The target is a fimbrial-type adhesion domain-containing protein from Providencia.

Target sequence: MMWWREGIVCARQLQHVVIAATLMGVSSFASADASFSGTLISNPPCDVYGDNDPIQIDFGEVGITRIDGVNYAEPFSLTVTCGSNLGNNVALVLKYIGVDAESFNTQALQTNHSGLGILLSHNGTVMPPVFPPESGSGLPVTMSSNGQKSLSFIAVPVKDPDPDTVLLEGAFSAMASMEIQYP

Starting binder sequence: DEEYYYDYEPIDIEQYDDDEDVEEYLNEEDEDEPEPLKFLKKYAKKLLKAAKKRGRKVLFLMFSPKRRRR

In silico complex, binder last:
Amino acid sequence: MMWWREGIVCARQLQHVVIAATLMGVSSFASADASFSGTLISNPPCDVYGDNDPIQIDFGEVGITRIDGVNYAEPFSLTVTCGSNLGNNVALVLKYIGVDAESFNTQALQTNHSGLGILLSHNGTVMPPVFPPESGSGLPVTMSSNGQKSLSFIAVPVKDPDPDTVLLEGAFSAMASMEIQYP
Amino acid sequence: DEEYYYDYEPIDIEQYDDDEDVEEYLNEEDEDEPEPLKFLKKYAKKLLKAAKKRGRKVLFLMFSPKRRRR
């Protein structure tokens, strides 16, 4: 009669149990944790430089009533260079790092004069300052090992359009930095 | 004979071989320094600290009306 008995199946089950015990190779599990072994180097072998550090952008004498985002534009350039072991056609980002003139223009760099900022552009496109350096966007730059690339910018003073904001006479200043980063 | 903008010596970072020497220069406080220069030093320190935290060299940009005329 049909008791086929789970017991006979047990004998085969016993066989499976032995095999199961030996397949500790199922420890193939180890695989799950190893998926995170790669380490990316976050610092490219690239630097930025100009004729001086700091690069001095001198607007000369600036007439308060003539500040309109066009007058007093000053061009400057910098160079990105990369050493060995970068690779070919590596996409990088040039960051323009500084505190913006949040009170009236988040696209402009803050100066020591309330209501006065500095607008930076590259090829006609405004490049806002970011702070901290890891925030925001920047200028895409493609580089290769031992590569060198010159980049040109235009800086121009801008003022708060609010008629209640009075620009003070006297010397003004602003400070920013440039850094090459991985995206 | 004085007519307008203060003349002040630009900040020169290239002369320093070591970030600690740059920081020492930027931390020098002189009550008689022109206000535009104090502003430059304040923000140069802020930017340098951020660069050191990232282990990166950066290029500084200094914006100013440089000239003083009689």
């Amino acid at each position: 009669m049909m008791w086929w008995r789970e017991g006979i199946v047990c004998a085969r089950q016993l066989q499976h149990v032995v095999i199961a015990a030996t397949l500790m190779g199922v420890s193939s599990f180890a695989s799950a944790d190893a998926s995170f072994s790669g380490t990316l180097i976050s610092n490219p072998p690239c630097d930025v430089y100009g004729d001086n550090d700091p690069i001095q952008i001198d607007f000369g004498e600036v007439g308060i009533t003539r500040i309109d985002g066009v007058n007093y534009a000053e061009p400057f350039s910098l160079t990105v260079t990369c050493g060995s072991n970068l690779g070919n056609n590596v996409a990088l980002v040039l960051k323009y790092i500084g505190v913006d003139a949040e009170s009236f223009n988040t696209q402009a760099l803050q100066t020591n004069h309330s209501g006065l900022g500095i607008l930076l552009s590259h090829n006609g496109t405004v490049m806002p300052p970011v702070f901290p350096p890891e925030s925001g966007s920047g200028l895409p730059v493609t580089m290769s090992s031992n590569g060198q690339k010159s980049l040109s910018f235009i800086a121009v003073p801008v003022k708060d359009p609010d008629p209640d904001t009075v620009l003070l006479e006297g010397a003004f200043s602003a400070m920013a930095s440039m850094e090459i980063q991985y995206p | 004979d004085e007519e307008y903008y203060y003349d002040y010596e630009p900040i020169d970072i290239e002369q320093y071989d070591d970030d600690e020497d740059v920081e020492e220069y930027l931390n020098e406080e002189d009550e008689d320094e022109p206000e535009p220069l104090k502003f430059l030093k304040k923000y140069a320190k802020k930017l340098l600290k951020a660069a050191k935290k990232r282990g990166r060299k950066v290029l500084f940009l200094m914006f100013s009306p440089k000239r003083r005329r009689r």

Every structure and every outcome described here was computed, not measured, so real binding could turn out differently.

## Mutant 1: R56K

The parent was the starting design. The mutation replaced arginine with lysine in the binder loop just before its strand, and the result was no predicted change. In the parent, R56 lay against target residues N43 and E179, and its side chain hydrogen-bonded to the backbone of P44, C46 and I180. K56 kept both neighbors but only the I180 bond. Both side chains are positively charged, which may be why the swap mattered so little. The parent stayed.

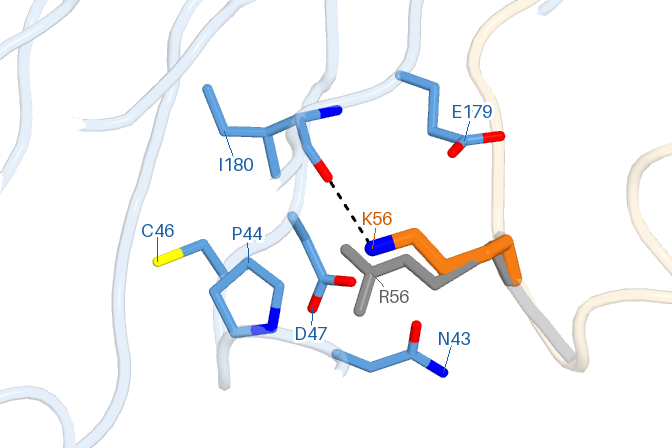
Close-up of R56K with target residues N43, P44, C46, E179 and I180 (old side chain gray, new one orange, target blue). In every panel, a dashed line is a polar contact in that particular model; a bond that most other predictions lack is treated as absent in the text.

## Mutant 2: L59M

Near the start of the binder's strand, leucine became methionine. The prediction was a tie with the parent. L59 had nestled among target residues V48, Y49, D53, I55 and L78, while its backbone paired with M178. M59 kept that pairing and most of the pocket, giving up L78 and reaching P54. Elsewhere, binder Y8 gained contacts with A171 and F172, while I13 lost its backbone bond to D53. Both side chains are nonpolar and similar in size, a likely reason for the even result. The parent was unchanged.

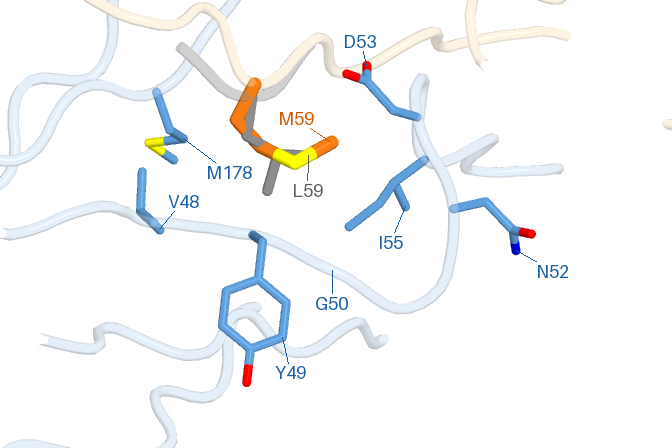
Close-up of L59M with target residues V48, Y49, D53, I55 and M178.

## Mutant 3: V58I

This mutation made the first residue of the strand slightly larger, valine to isoleucine. Predicted binding did not move. Both side chains rested against target residues S177 and E179, and the only difference listed nearby was that binder F60 no longer touched S177. The extra carbon probably found nothing new to cover. V58 was retained.

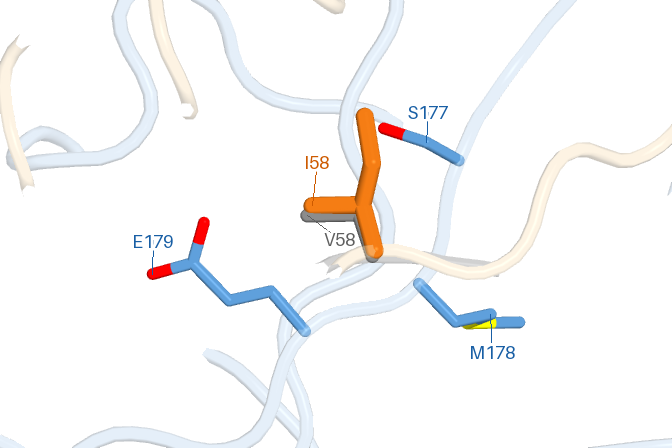
Close-up of V58I with target residues S177, M178 and E179.

## Mutant 4: K46L

On the binder's second helix, a charged lysine gave way to nonpolar leucine. Again there was no predicted gain or loss. K46 had contacted target residues V99 and F131; L46 held on to F131 alone. Binder R56 also lost its bond to the backbone of C46. Since K46 made no salt bridge, removing its charge may have cost little. The parent carried on as before.

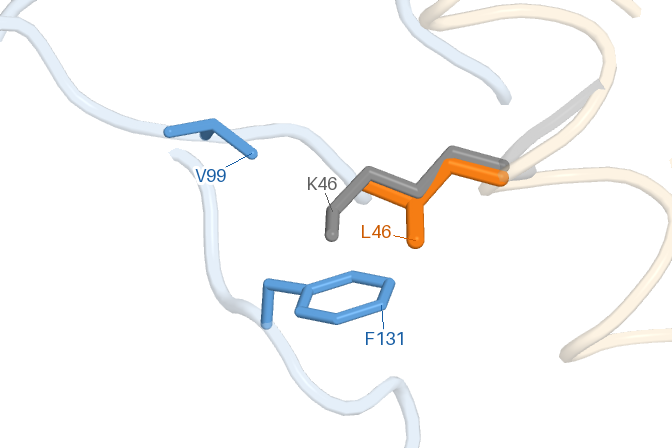
Close-up of K46L with target residues V99 and F131.

## Mutant 5: L61M

In the middle of the strand, leucine became methionine, and the model scored the two as equals. L61 had been surrounded by target residues I55, I57, F76, Y96, A176 and M178, with its backbone paired to A176. M61 kept the pairing but touched only I55, F76 and M178. Binder R56 gained a salt bridge with E179, while I13 lost its contact with P54 and its backbone bond to D53. That new salt bridge may have offset some of the lost contact. L61 remained in the parent.

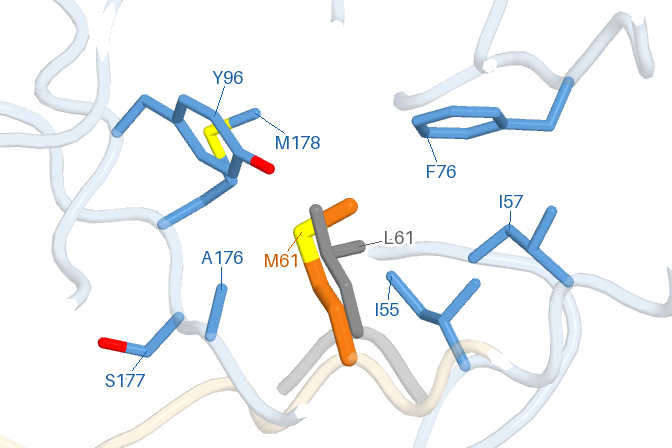
Close-up of L61M with target residues I55, I57, F76, Y96, A176 and M178.

## Mutant 6: K46V

Position 46 on the second helix was revisited, this time with valine, which is shorter than leucine. The outcome was level with the parent. V46 also kept target residue F131 and let go of V99. Away from the mutation, binder Y6 picked up a hydrogen bond to Q56 and contact with D58. With leucine and valine both predicted neutral, this spot seems undemanding. K46 stayed in place.

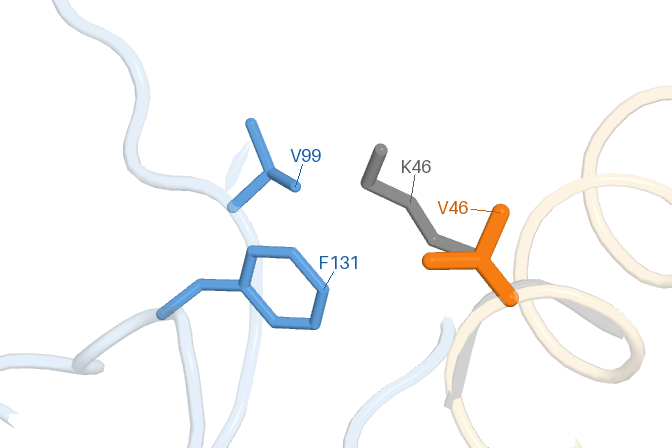
Close-up of K46V with target residues V99 and F131.

## Mutant 7: L40I

Also on the second helix, leucine was exchanged for isoleucine, its equal in size but different in shape. No predicted change followed. L40 had covered target residues S173, A174 and M175, whereas I40 reached only S173. In the same model, binder Y6 met D58, D7 met A171 and L59 met G50. Those contacts may have balanced the ones given up, though this is uncertain. The parent was kept.

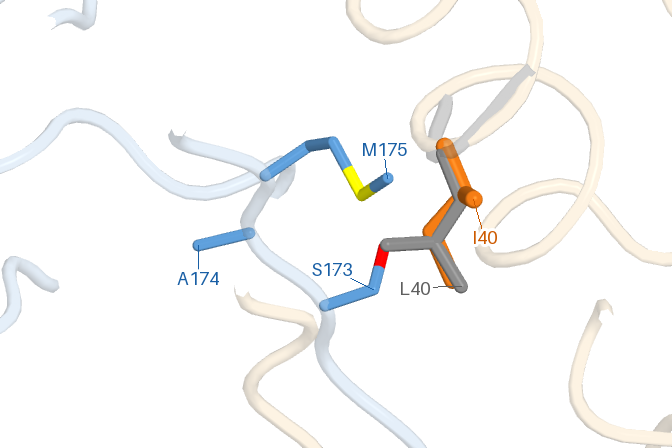
Close-up of L40I with target residues S173, A174 and M175.

## Mutant 8: E14Y

In a binder loop before the helices, glutamate was replaced by tyrosine, swapping a negative charge for an aromatic ring. The predicted result was neutral. E14 had touched target residues N52 and D53 and bonded to D53 through both its backbone and its side chain. Y14 kept only contact with D53, and neighboring I13 lost its own backbone bond there. Taking a negative charge away from acidic D53 may have compensated for the missing bonds. E14 was not replaced.

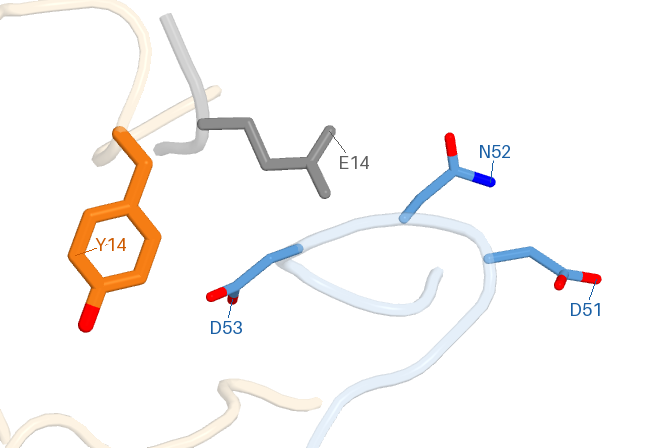
Close-up of E14Y with target residues D51, N52 and D53.

## Mutant 9: S64G

Toward the end of the strand, serine became glycine, which has no side chain beyond a hydrogen. This mutant drew even with the parent in the prediction. Position 64 paired with the backbone of target residues I57 and F59 both before and after. Elsewhere, binder Y4 gained contact with E61 and I13 lost its backbone bond to D53. The serine side chain had no listed contact of its own, so it was probably contributing little. The parent stood.

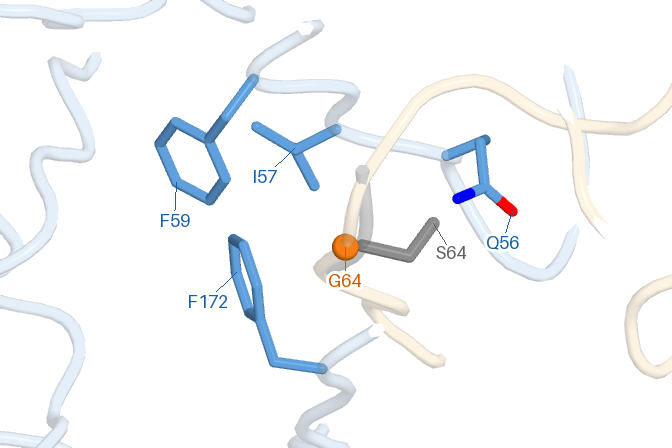
Close-up of S64G with target residues Q56, I57, F59 and F172.

## Mutant 10: R56N

The loop position of the first mutant was tried again with asparagine, which is shorter and uncharged. Predicted binding was unaffected. N56 still touched target residues N43 and E179, kept the bond to the backbone of I180, and added a hydrogen bond to E179; the bonds to P44 and C46 were gone. Lysine and asparagine both came out level with arginine, so neither length nor charge appears critical here. R56 was carried on.

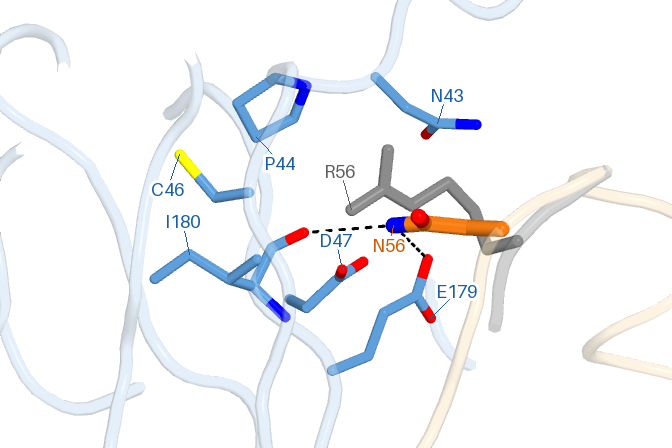
Close-up of R56N with target residues N43, P44, C46, E179 and I180.

## Mutant 11: L59I

At position 59 of the strand, leucine was now replaced by isoleucine. The model again saw no difference. I59 kept target residues V48, D53 and I55, lost Y49 and L78, and gained side-chain contact with M178 alongside the existing backbone pairing. As with methionine, the replacement was nonpolar, which may be the main thing this site asks for. The parent still held L59.

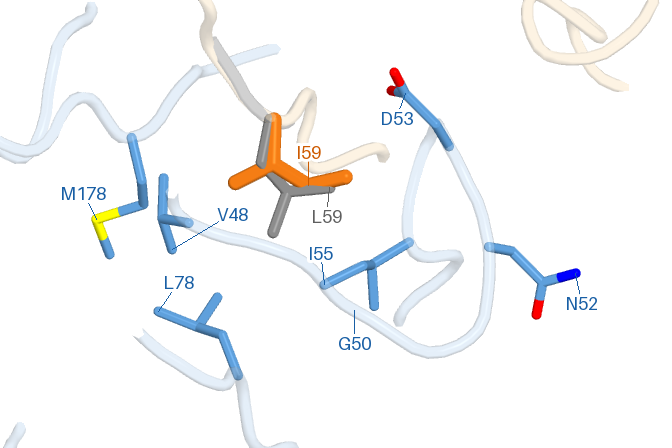
Close-up of L59I with target residues V48, D53, I55, L78 and M178.

## Mutant 12: M62Q

In the strand, nonpolar methionine was exchanged for polar, uncharged glutamine. This brought a predicted gain, and the mutant became the new parent. M62 had touched target residues P54, Q56 and M175 while its backbone paired with I55 and I57. Q62 preserved all of that and added a side-chain hydrogen bond to Q56. Binder D7 and Y8 also gained contact with A171, while P10, I13 and R56 each lost one. A polar partner for polar Q56 is a plausible source of the gain.

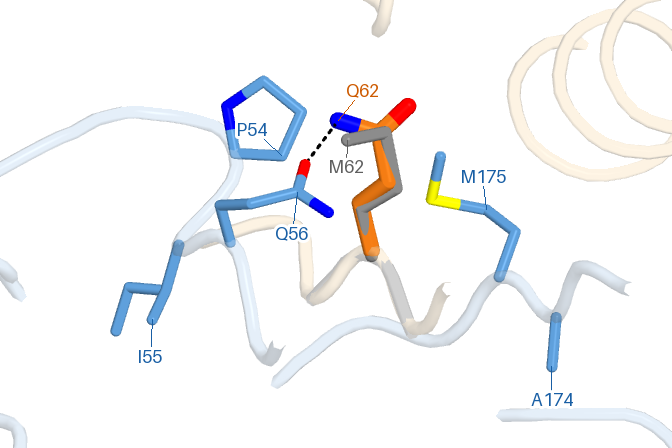
Close-up of M62Q with target residues P54, I55, Q56 and M175.

## Mutant 13: L61M

The leucine-to-methionine mutation in mid-strand was repeated, now beside Q62. Once more the prediction was a tie. This time M61 kept target residues I55, F76, Y96, A176 and M178, losing only I57, and its backbone pairing with A176 held. Nearby, binder V58 lost S177 and E179. Two nonpolar side chains of similar size seem interchangeable here in either background. The parent, with L61 and Q62, continued.

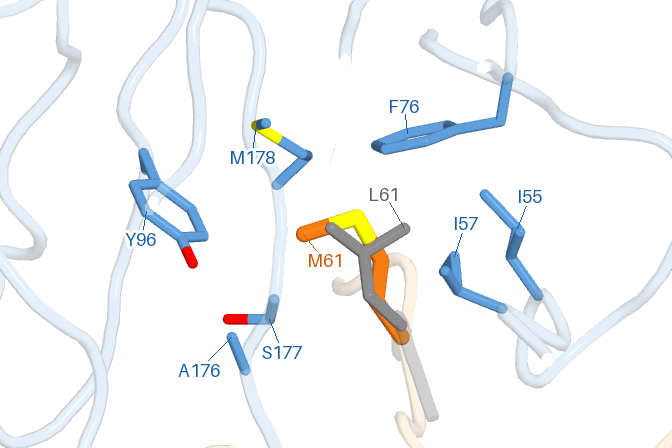
Close-up of L61M, beside Q62, with target residues I55, I57, F76, Y96, A176 and M178.

## Mutant 14: F60N

Here a large aromatic residue in the strand, phenylalanine, became small, polar asparagine. A predicted loss resulted, and the mutation was dropped. F60 had covered target residues P54, M175 and S177, with its backbone bonded to D53 and I55. N60 kept only P54 and the I55 pairing. Binder D7 and Y8 also lost A171, and Y6 lost its bond to D58. Asparagine is probably too small and too polar to replace the ring's nonpolar contact.

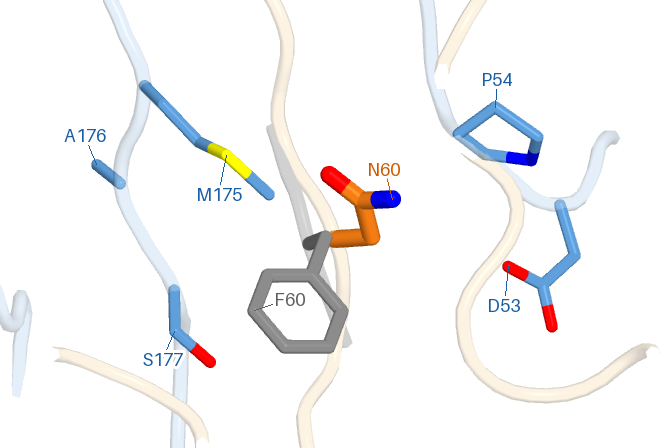
Close-up of F60N with target residues D53, P54, M175 and S177.

## Mutant 15: Q62R

The glutamine at position 62 was replaced by arginine, longer and positively charged. The model called it a loss, so Q62 stayed. R62 kept its backbone pairing with target residues I55 and I57 and its contact with P54 and M175, but no longer touched or bonded to Q56. Binder D7, I11 and I13 each lost a contact as well. A full charge may suit this spot less than a neutral side chain.

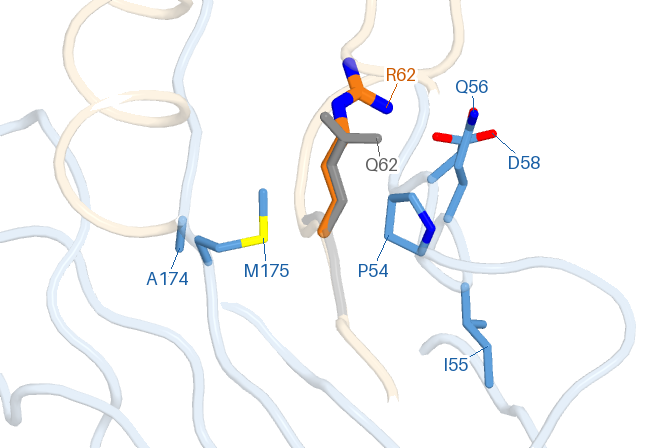
Close-up of Q62R with target residues P54, I55, Q56 and M175.

## Mutant 16: S64I

Small, polar serine near the strand's end became bulky, nonpolar isoleucine. It earned a predicted gain and became the parent. S64 had hydrogen-bonded to target residue Q56 in this background; I64 gave up that bond but rested against Q56, and the backbone pairing with I57 and F59 persisted. Binder Y6 gained a bond to Q56, P10 touched Q56 and P65 touched A171, while E14 and Q62 each lost a contact. The larger nonpolar surface probably helped.

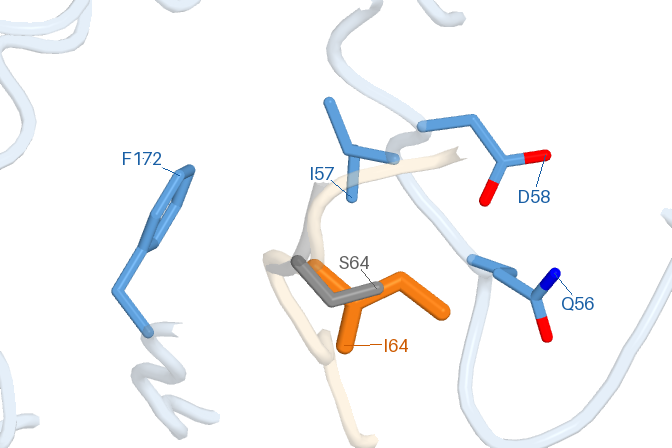
Close-up of S64I with target residues Q56, I57, D58 and F172.

## Mutant 17: L59V

Position 59 was shortened from leucine to valine. Predicted binding matched the parent's. V59 kept target residues V48 and I55 and the backbone pairing with M178, but lost Y49, D53 and L78. Binder I13, E14 and Q62 gained contacts, while V58 and F60 lost some. These shifts may have evened out. The parent kept L59.

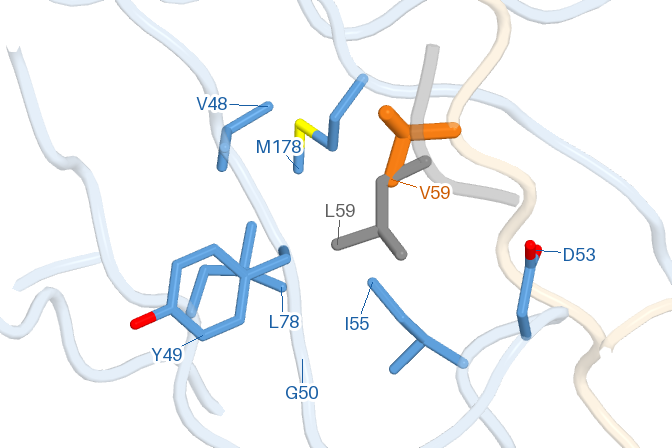
Close-up of L59V with target residues V48, Y49, D53, I55, L78 and M178.

## The best design

The overall best was the parent carrying M62Q and S64I, a predicted gain over the starting design.

Final binder sequence: DEEYYYDYEPIDIEQYDDDEDVEEYLNEEDEDEPEPLKFLKKYAKKLLKAAKKRGRKVLFLQFIPKRRRR

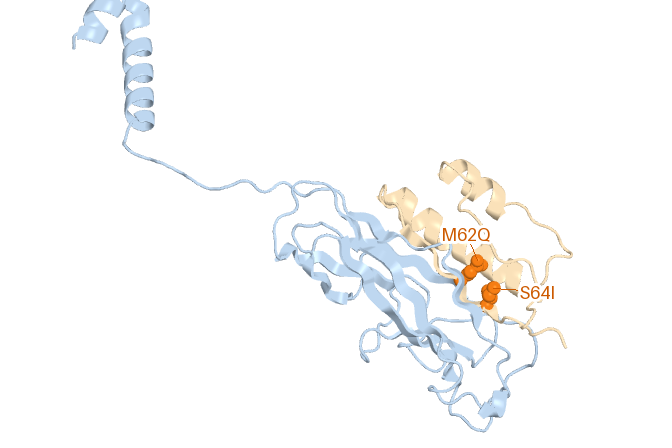
The whole final complex, with the target pale blue, the binder pale orange, and the side chains at positions 62 and 64 as orange spheres.

## What this target wants from a binder

The predictions favored a binder strand, residues 58 to 65, whose backbone pairs with target residues I55, I57 and F59 on one side and A174, A176 and M178 on the other. That pairing largely survived every mutation, so the differences came from elsewhere.

Positions 59 and 61 want nonpolar side chains; the similar ones tried there were interchangeable, and no polar one was tested. Position 60 favored a large aromatic over asparagine. Position 62 favored neutral, polar glutamine over both methionine and arginine. Its bond to Q56 is a tempting explanation but an unsure one, because the final model no longer shows it. Position 64 favored bulky, nonpolar isoleucine over serine, while glycine had merely matched serine in the earlier background.

Positions 14, 40, 46, 56 and 58 tolerated what was tried, leaving them open to change for other reasons. The second helix also supplies F39, Y43 and L47, which cover Q110, V99, F131 and M175, and R54, which forms a salt bridge with E179. In the final model, R67 and R70 do the same with E61. These were never varied, so their importance is only inferred.

What to avoid, as far as the predictions go, is a small polar residue at 60 or a positive charge at 62.